# Changing a minibinder against an actinomycete polyketide cyclase

A tyrosine flanked by an arginine and a lysine marks the site, on a strand of an actinomycete protein from the polyketide cyclase/dehydrase and lipid transport family. Nearby lie a histidine-proline-glycine stretch and a hydrophobic helical patch.

Target: MNIHDIETIDCPSHQVAKRALINAPAHSLFEMIANPHRHHEFDGSGTVQPTVIGPRELHLGDRFTVAMRLGPIRYKITSTATEITTDRVIEWRHPGGHHWRYDLDPVDATTTLLTETFRYDNTHLPTFYELLRIPQRNSRSIHHTLATIQTMHNN

Starting binder, 69 residues: SADEILLLATYALAAVADNPELLERLVRLIKRFIGELVKIYYNKDTGEVYIGPADDDDDDFWEFVEEFE

Co-folded model of the target and the binder:
Amino acid sequence: MNIHDIETIDCPSHQVAKRALINAPAHSLFEMIANPHRHHEFDGSGTVQPTVIGPRELHLGDRFTVAMRLGPIRYKITSTATEITTDRVIEWRHPGGHHWRYDLDPVDATTTLLTETFRYDNTHLPTFYELLRIPQRNSRSIHHTLATIQTMHNN
Amino acid sequence: SADEILLLATYALAAVADNPELLERLVRLIKRFIGELVKIYYNKDTGEVYIGPADDDDDDFWEFVEEFE
């Protein structure tokens, strides 16, 4: 996989994931992604706003609230960190039950294989997610997120 | 759950977001049928909608909410 590729991963049911090589150390990406205040900088959905209530480095069980906007619609999301492994994993759960997860796999001291995963197997109503095309929308958002992170580091 | 209803309502609003008349009608339906489960406000002057949890008291986070009805 070259530095400009974004690869779709074959996933179990109710899960979508993509990965990319990023020209950054795993620690640098961890500091960025584990800080919810920075999510708006790389968010590929276009909905995440800069206003956040929460810590600037997530630890297991931490909650954070992010202001969101989709066209004329403003809302907020409070999520809970469900797995934090320094320099390797950042995962949080949305109030609806789905999870966002980042896996950081160092290739070498300056390059990391970054995987973003959307998982909705533990929601009460995964069929409603599929009827609303949420997995498909999030698959596109993951692609844009990884592309943005590549652009931030590929100079 | 209330969080799932909020999510679904948010995506339903998004589906009609480019039609202000439909958006206002959907806001009114949400208020009428699930208004006890969500907080929803509509600003007629700007066309903006705020939607959040029913127990949301965080006015400092939502400083723009005061302009909504």

The binder lays its first helix across the site and pairs its second strand with the target backbone at Pro72 and Arg74. All structures and outcomes here are computed, and none has been checked by experiment.

## 1. L7E, L8Y, D56E

With L7E, L8Y and D56E, the mutant ranks higher than the start. Binder Leu7 rested against target Tyr129, whereas Glu7 lies against target Ile77 and His94 and hydrogen-bonds to His94 and the Gly96 backbone. Binder Tyr8 also bonds to that backbone, keeping Leu8's contact with target Phe128 and trading Leu132 for Tyr129. In a binder loop, Glu56 preserves the salt bridge to target Lys76.

The new hydrogen bonds may anchor the helix, but the pose shifts too, and no single change can take the credit. All three carry forward.

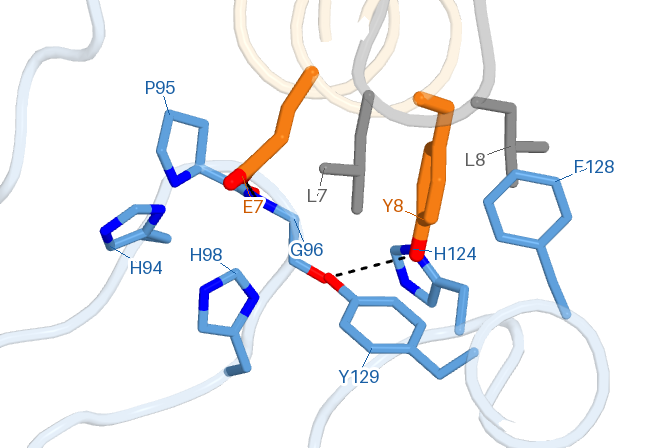
L7E and L8Y near target His94, Gly96, Phe128 and Tyr129, with old side chains gray, new ones orange and target residues blue. In every panel, a dashed line is a polar contact in that particular model; a bond that most other predictions lack is treated as absent in the text.

## 2. E4T, Y11L, I51F

E4T, Y11L and I51F put the mutant far behind the best design so far in the prediction. No reliable pose emerges, so only the old contacts can be read. Binder Glu4 hydrogen-bonded to target His124, Tyr11 nestled among target His98, Phe128, Tyr129 and Ile134, and Ile51 paired with the target strand while touching Tyr75. Shorter helix side chains or a bulkier strand residue could each disturb that fit.

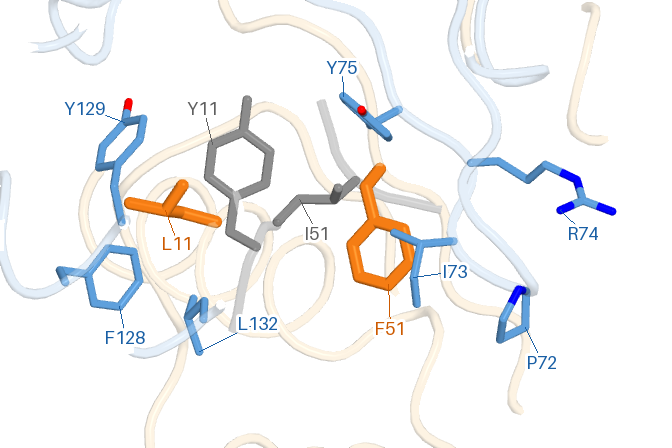
Y11L and I51F overlaid on the earlier pose, near target Arg74, Tyr75, Phe128 and Tyr129.

## 3. E4R, E7D

Combining E4R with E7D sends computed binding sharply down. Binder Arg4 touches target Gly96 and His124 but lacks Glu4's hydrogen bond. Asp7, a carbon shorter than glutamate, leaves target His94 and Ile77 and bonds to Tyr129 instead. Binder Tyr8 loses its bond to target Gly96 as well, suggesting a loosened polar anchor.

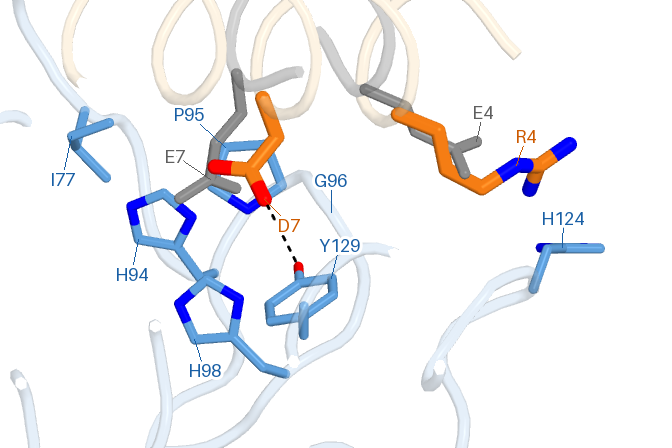
E4R and E7D beside target His94, Gly96, His124 and Tyr129.

## 4. Y8V, L13F

The mutant carrying Y8V and L13F ranks much lower. Binder Val8 touches only target Phe128, having neither the length nor the hydroxyl that let tyrosine reach Tyr129 and Gly96. Binder Phe13 meets target Ile73, as leucine did, while Glu4 loses its bond to target His124. The smaller residue at position 8 is a plausible cause, though Phe13 may contribute.

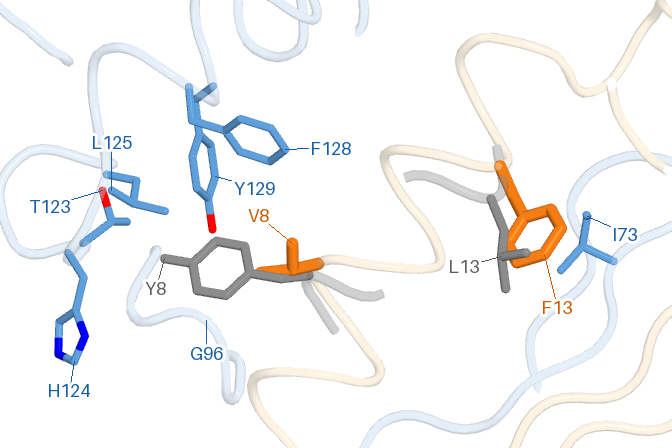
Y8V and L13F with target Ile73, Gly96, Phe128 and Tyr129.

## 5. E7D, A14S

Under E7D and A14S, the modelled interaction gets much weaker. Binder Asp7 keeps a bond to the target Gly96 backbone but again misses His94 and Ile77, and Tyr8 again loses its own bond to Gly96. Binder Ala14 sat against target Leu70, which the more polar serine only grazes. Both aspartate mutants suggest that side-chain length matters at position 7, although neither tests it alone.

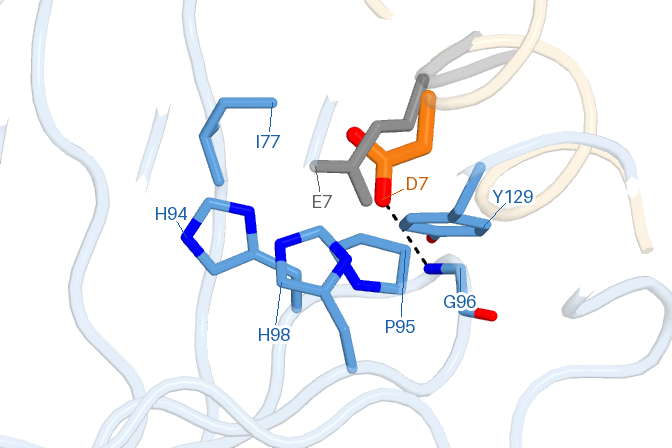
E7D near target Ile77, His94, Pro95 and Gly96.

## 6. L13I

L13I alone brings a large drop in computed binding. Either side chain on the binder helix contacts target Ile73, but binder Val49 now loses touch with that residue. Isoleucine branches close to the backbone and may disturb how helix and strand close around Ile73. The contacts explain little of so large an effect.

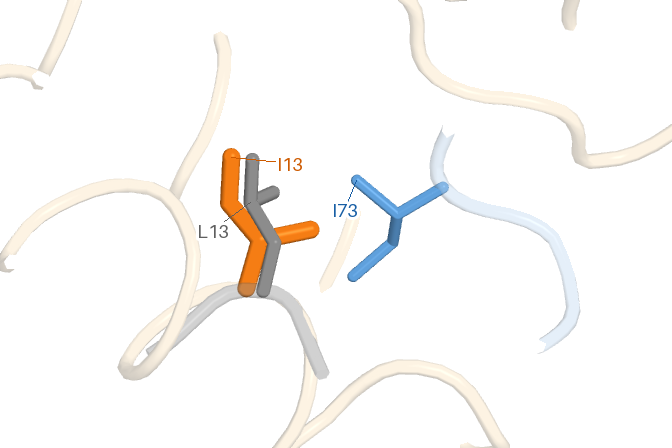
L13I beside target Ile73.

## 7. E7R, E48D, I51D

With E7R, E48D and I51D, the mutant ranks far lower. Its pose is too uncertain to interpret. Arginine reverses the charge of binder Glu7, the partner of target His94. On the binder strand, aspartate shortens Glu48, which formed a salt bridge with target Arg74, and puts a charge where Ile51 met target Tyr75. Any of these could be responsible.

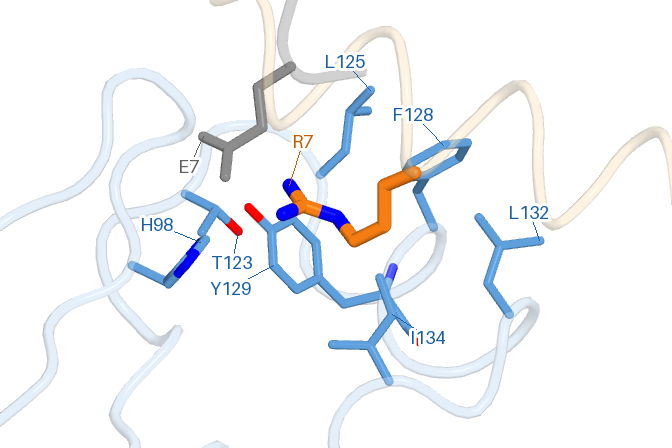
E7R overlaid on the earlier pose, with target His98, Phe128, Tyr129 and Leu132.

## 8. E7L, Y8L, D58E

E7L, Y8L and D58E come out behind in the prediction. The restored binder leucines make hydrophobic contacts, Leu7 with target His94 and Tyr129, and Leu8 with target Phe128 and Leu132. Neither can supply the side-chain hydrogen bonds of Glu7 and Tyr8. Binder position 58 has no lasting target contact either way, so the loss probably comes from the leucine pair.

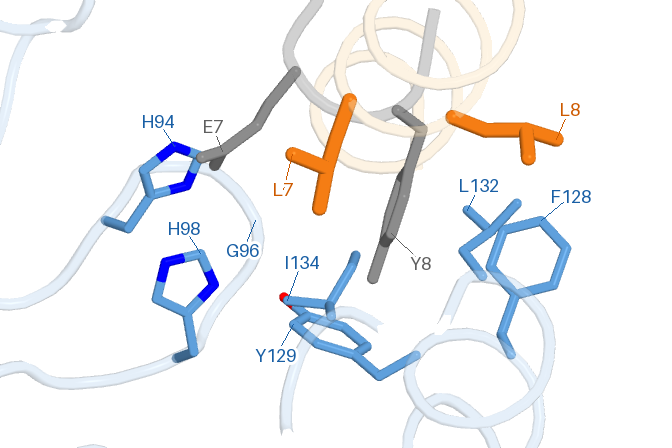
E7L and Y8L among target His94, Gly96, Phe128, Tyr129 and Leu132.

## 9. T10V

T10V makes the modelled interaction stronger. Binder Thr10 lay against target Tyr75, and valine keeps that contact while adding Ile73. Binder Tyr8 also settles against target Gly96. Replacing a hydroxyl with a methyl at nearly constant size likely suits this nonpolar surface. This mutant becomes the best design so far.

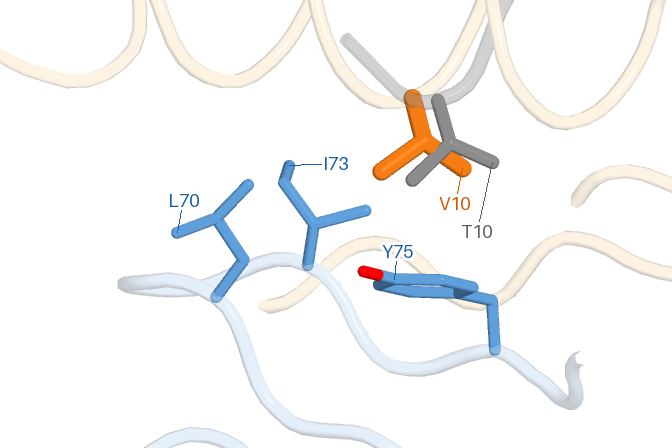
T10V next to target Leu70, Ile73 and Tyr75.

## 10. K44P

After K44P, computed binding is essentially unchanged. This binder loop position makes no steady contact with the target as lysine or proline. Binder Tyr11 picks up target Tyr129 without evident benefit, and Lys44 stays.

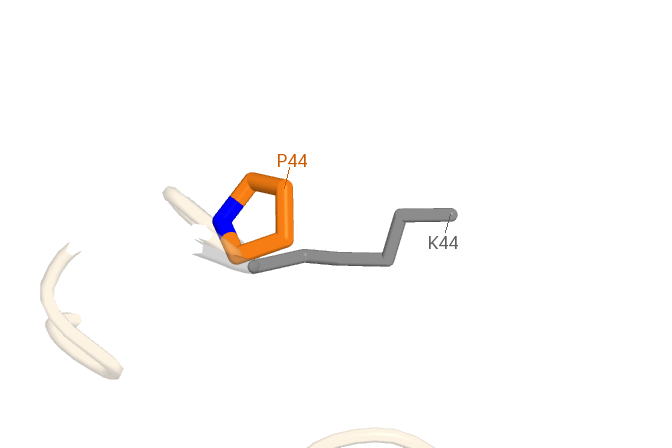
K44P, with no target residue close enough to draw.

## 11. D3E, Y50F, F68Y

D3E, Y50F and F68Y leave the ranking about level. Binder Glu3 keeps aspartate's contact with target Pro95 and adds a salt bridge to Arg63. Binder Phe50 lies on target Arg74 as tyrosine did, so that hydroxyl seems dispensable. In the binder's third helix, Tyr68 retains target Arg74 but leaves Gln49, and Glu67 loses a hydrogen bond to target Thr51. Nothing carries forward.

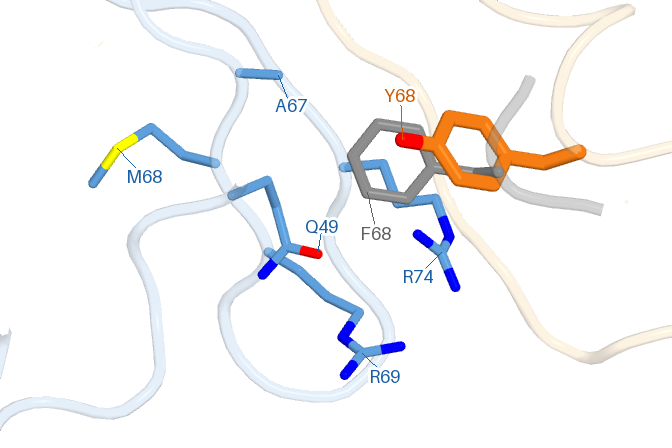
F68Y near target Gln49, Arg69 and Arg74.

## 12. D3E, F68Y

The pair D3E and F68Y roughly ties with the best design so far. Binder Glu3 again reaches target Arg63. Binder Tyr68 now exchanges target Gln49 and Arg74 for contact with Ala67 and a hydrogen bond to Thr51, which binder Glu67 gives up. Gains and losses may cancel, and neither change is kept.

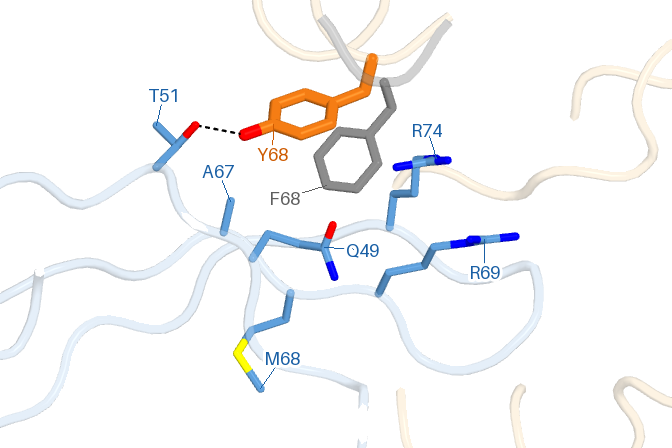
F68Y with target Gln49, Thr51, Ala67 and Arg74.

## 13. D3E

By itself, D3E makes no appreciable difference to computed binding. The longer binder side chain bridges to target Arg63 and still touches Pro95, while binder Glu67 again loses target Thr51. A new salt bridge need not be a net gain, perhaps because water competes for both charges. Asp3 stays for now.

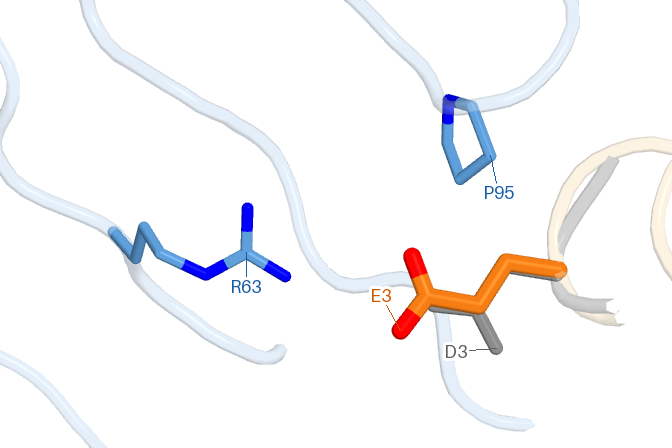
D3E between target Arg63 and Pro95.

## 14. D3E, F64M

D3E together with F64M comes out ahead in the prediction. Binder Glu3 forms its usual bridge to target Arg63. In the third helix, binder Phe64 touched target Arg74, Tyr75 and Lys76, and methionine keeps Tyr75 and Lys76. Binder Phe68 gains target Met68, while Glu56 loses its bridge to target Lys76 and Glu67 its bond to target Thr51.

Since D3E alone is neutral, F64M probably makes the difference, its flexible chain perhaps letting the helix seat better. Both changes carry forward.

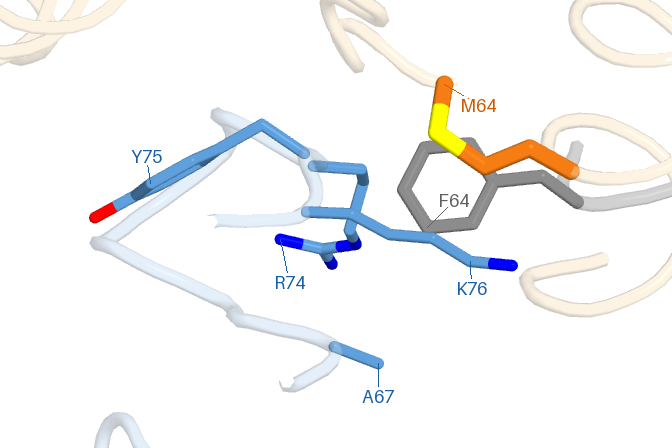
F64M against target Arg74, Tyr75 and Lys76.

## 15. L6Q

With L6Q, computed binding goes down. Leucine and glutamine at this binder position both merely brush target Tyr75, Lys76 and Ile77. The differences lie elsewhere: binder Met64 leaves target Tyr75 and Lys76, and Phe68 leaves target Ala67, while binder Glu56 and Asp58 engage Lys76. Leu6 may help hold the third helix in place.

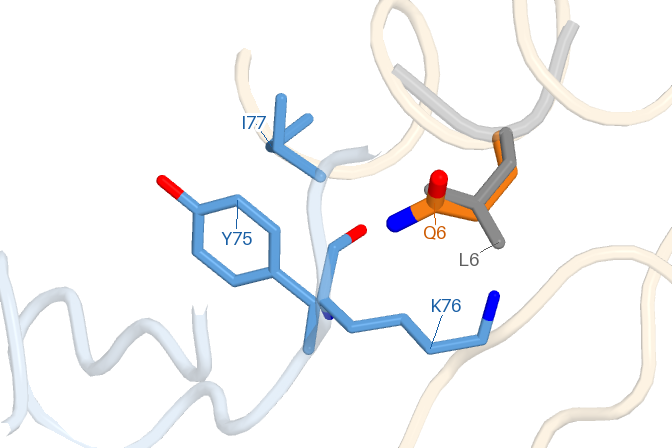
L6Q near target Tyr75, Lys76 and Ile77.

## 16. L6D

The L6D mutant ranks lower than the best design so far. Binder Asp6 skims only target Lys76, with no salt bridge. Binder Met64 again loses its target contacts as Glu56 and Asp58 meet Lys76, and Val10 loses target Ile73. That both polar replacements act alike suggests a supporting role for hydrophobic Leu6.

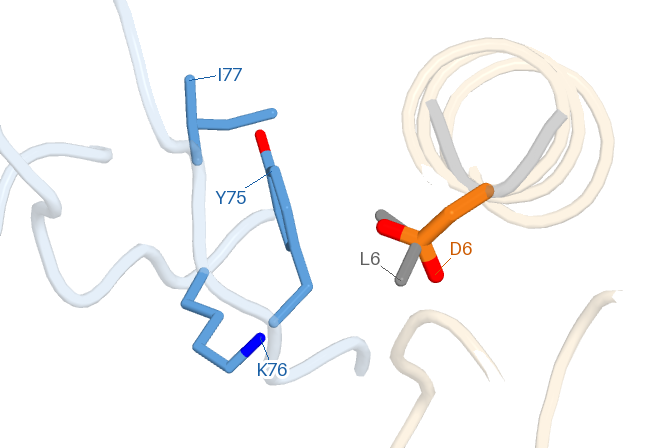
L6D near target Tyr75, Lys76 and Ile77.

## What this target wants

The best design overall is mutant 14, carrying D3E, L7E, L8Y, T10V, D56E and F64M. It ranks far above the start, with a confidently predicted interface.

Final binder: SAEEILEYAVYALAAVADNPELLERLVRLIKRFIGELVKIYYNKDTGEVYIGPADEDDDDFWEMVEEFE

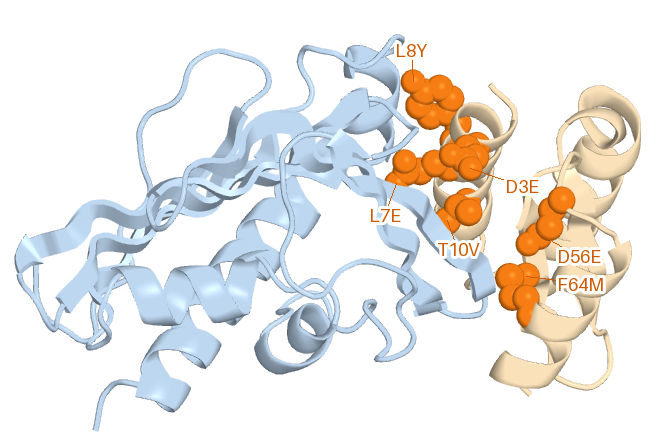
The final complex, with the target pale blue, the binder pale orange and side chains that differ from the start as orange spheres.

The predictions favor a first helix that hydrogen-bonds near its beginning: binder Glu4 to target His124, Glu7 to target His94 and Gly96, and Tyr8 to target Gly96, with its ring on Phe128 and Tyr129. Further along, they favor nonpolar packing, with binder Val10 and Leu13 on target Ile73 and Tyr11 and Ala14 on target Leu70. Support is most direct for Val10, Leu13 and the supporting Leu6, each tested alone.

The favored design also pairs binder Val49 and Ile51 with the target backbone and bridges Glu48 to target Arg74. Its third helix sets flexible Met64 and aromatic Phe68 against target Tyr75, with Glu67 bridging to target Lys76.

The predictions argue against polar residues at binder position 6 and isoleucine at 13. Less certainly, because the changes came in groups, they disfavor shortening Glu7 or reversing its charge, shrinking Tyr8 or Tyr11, and replacing Ile51 with a bulky or charged residue.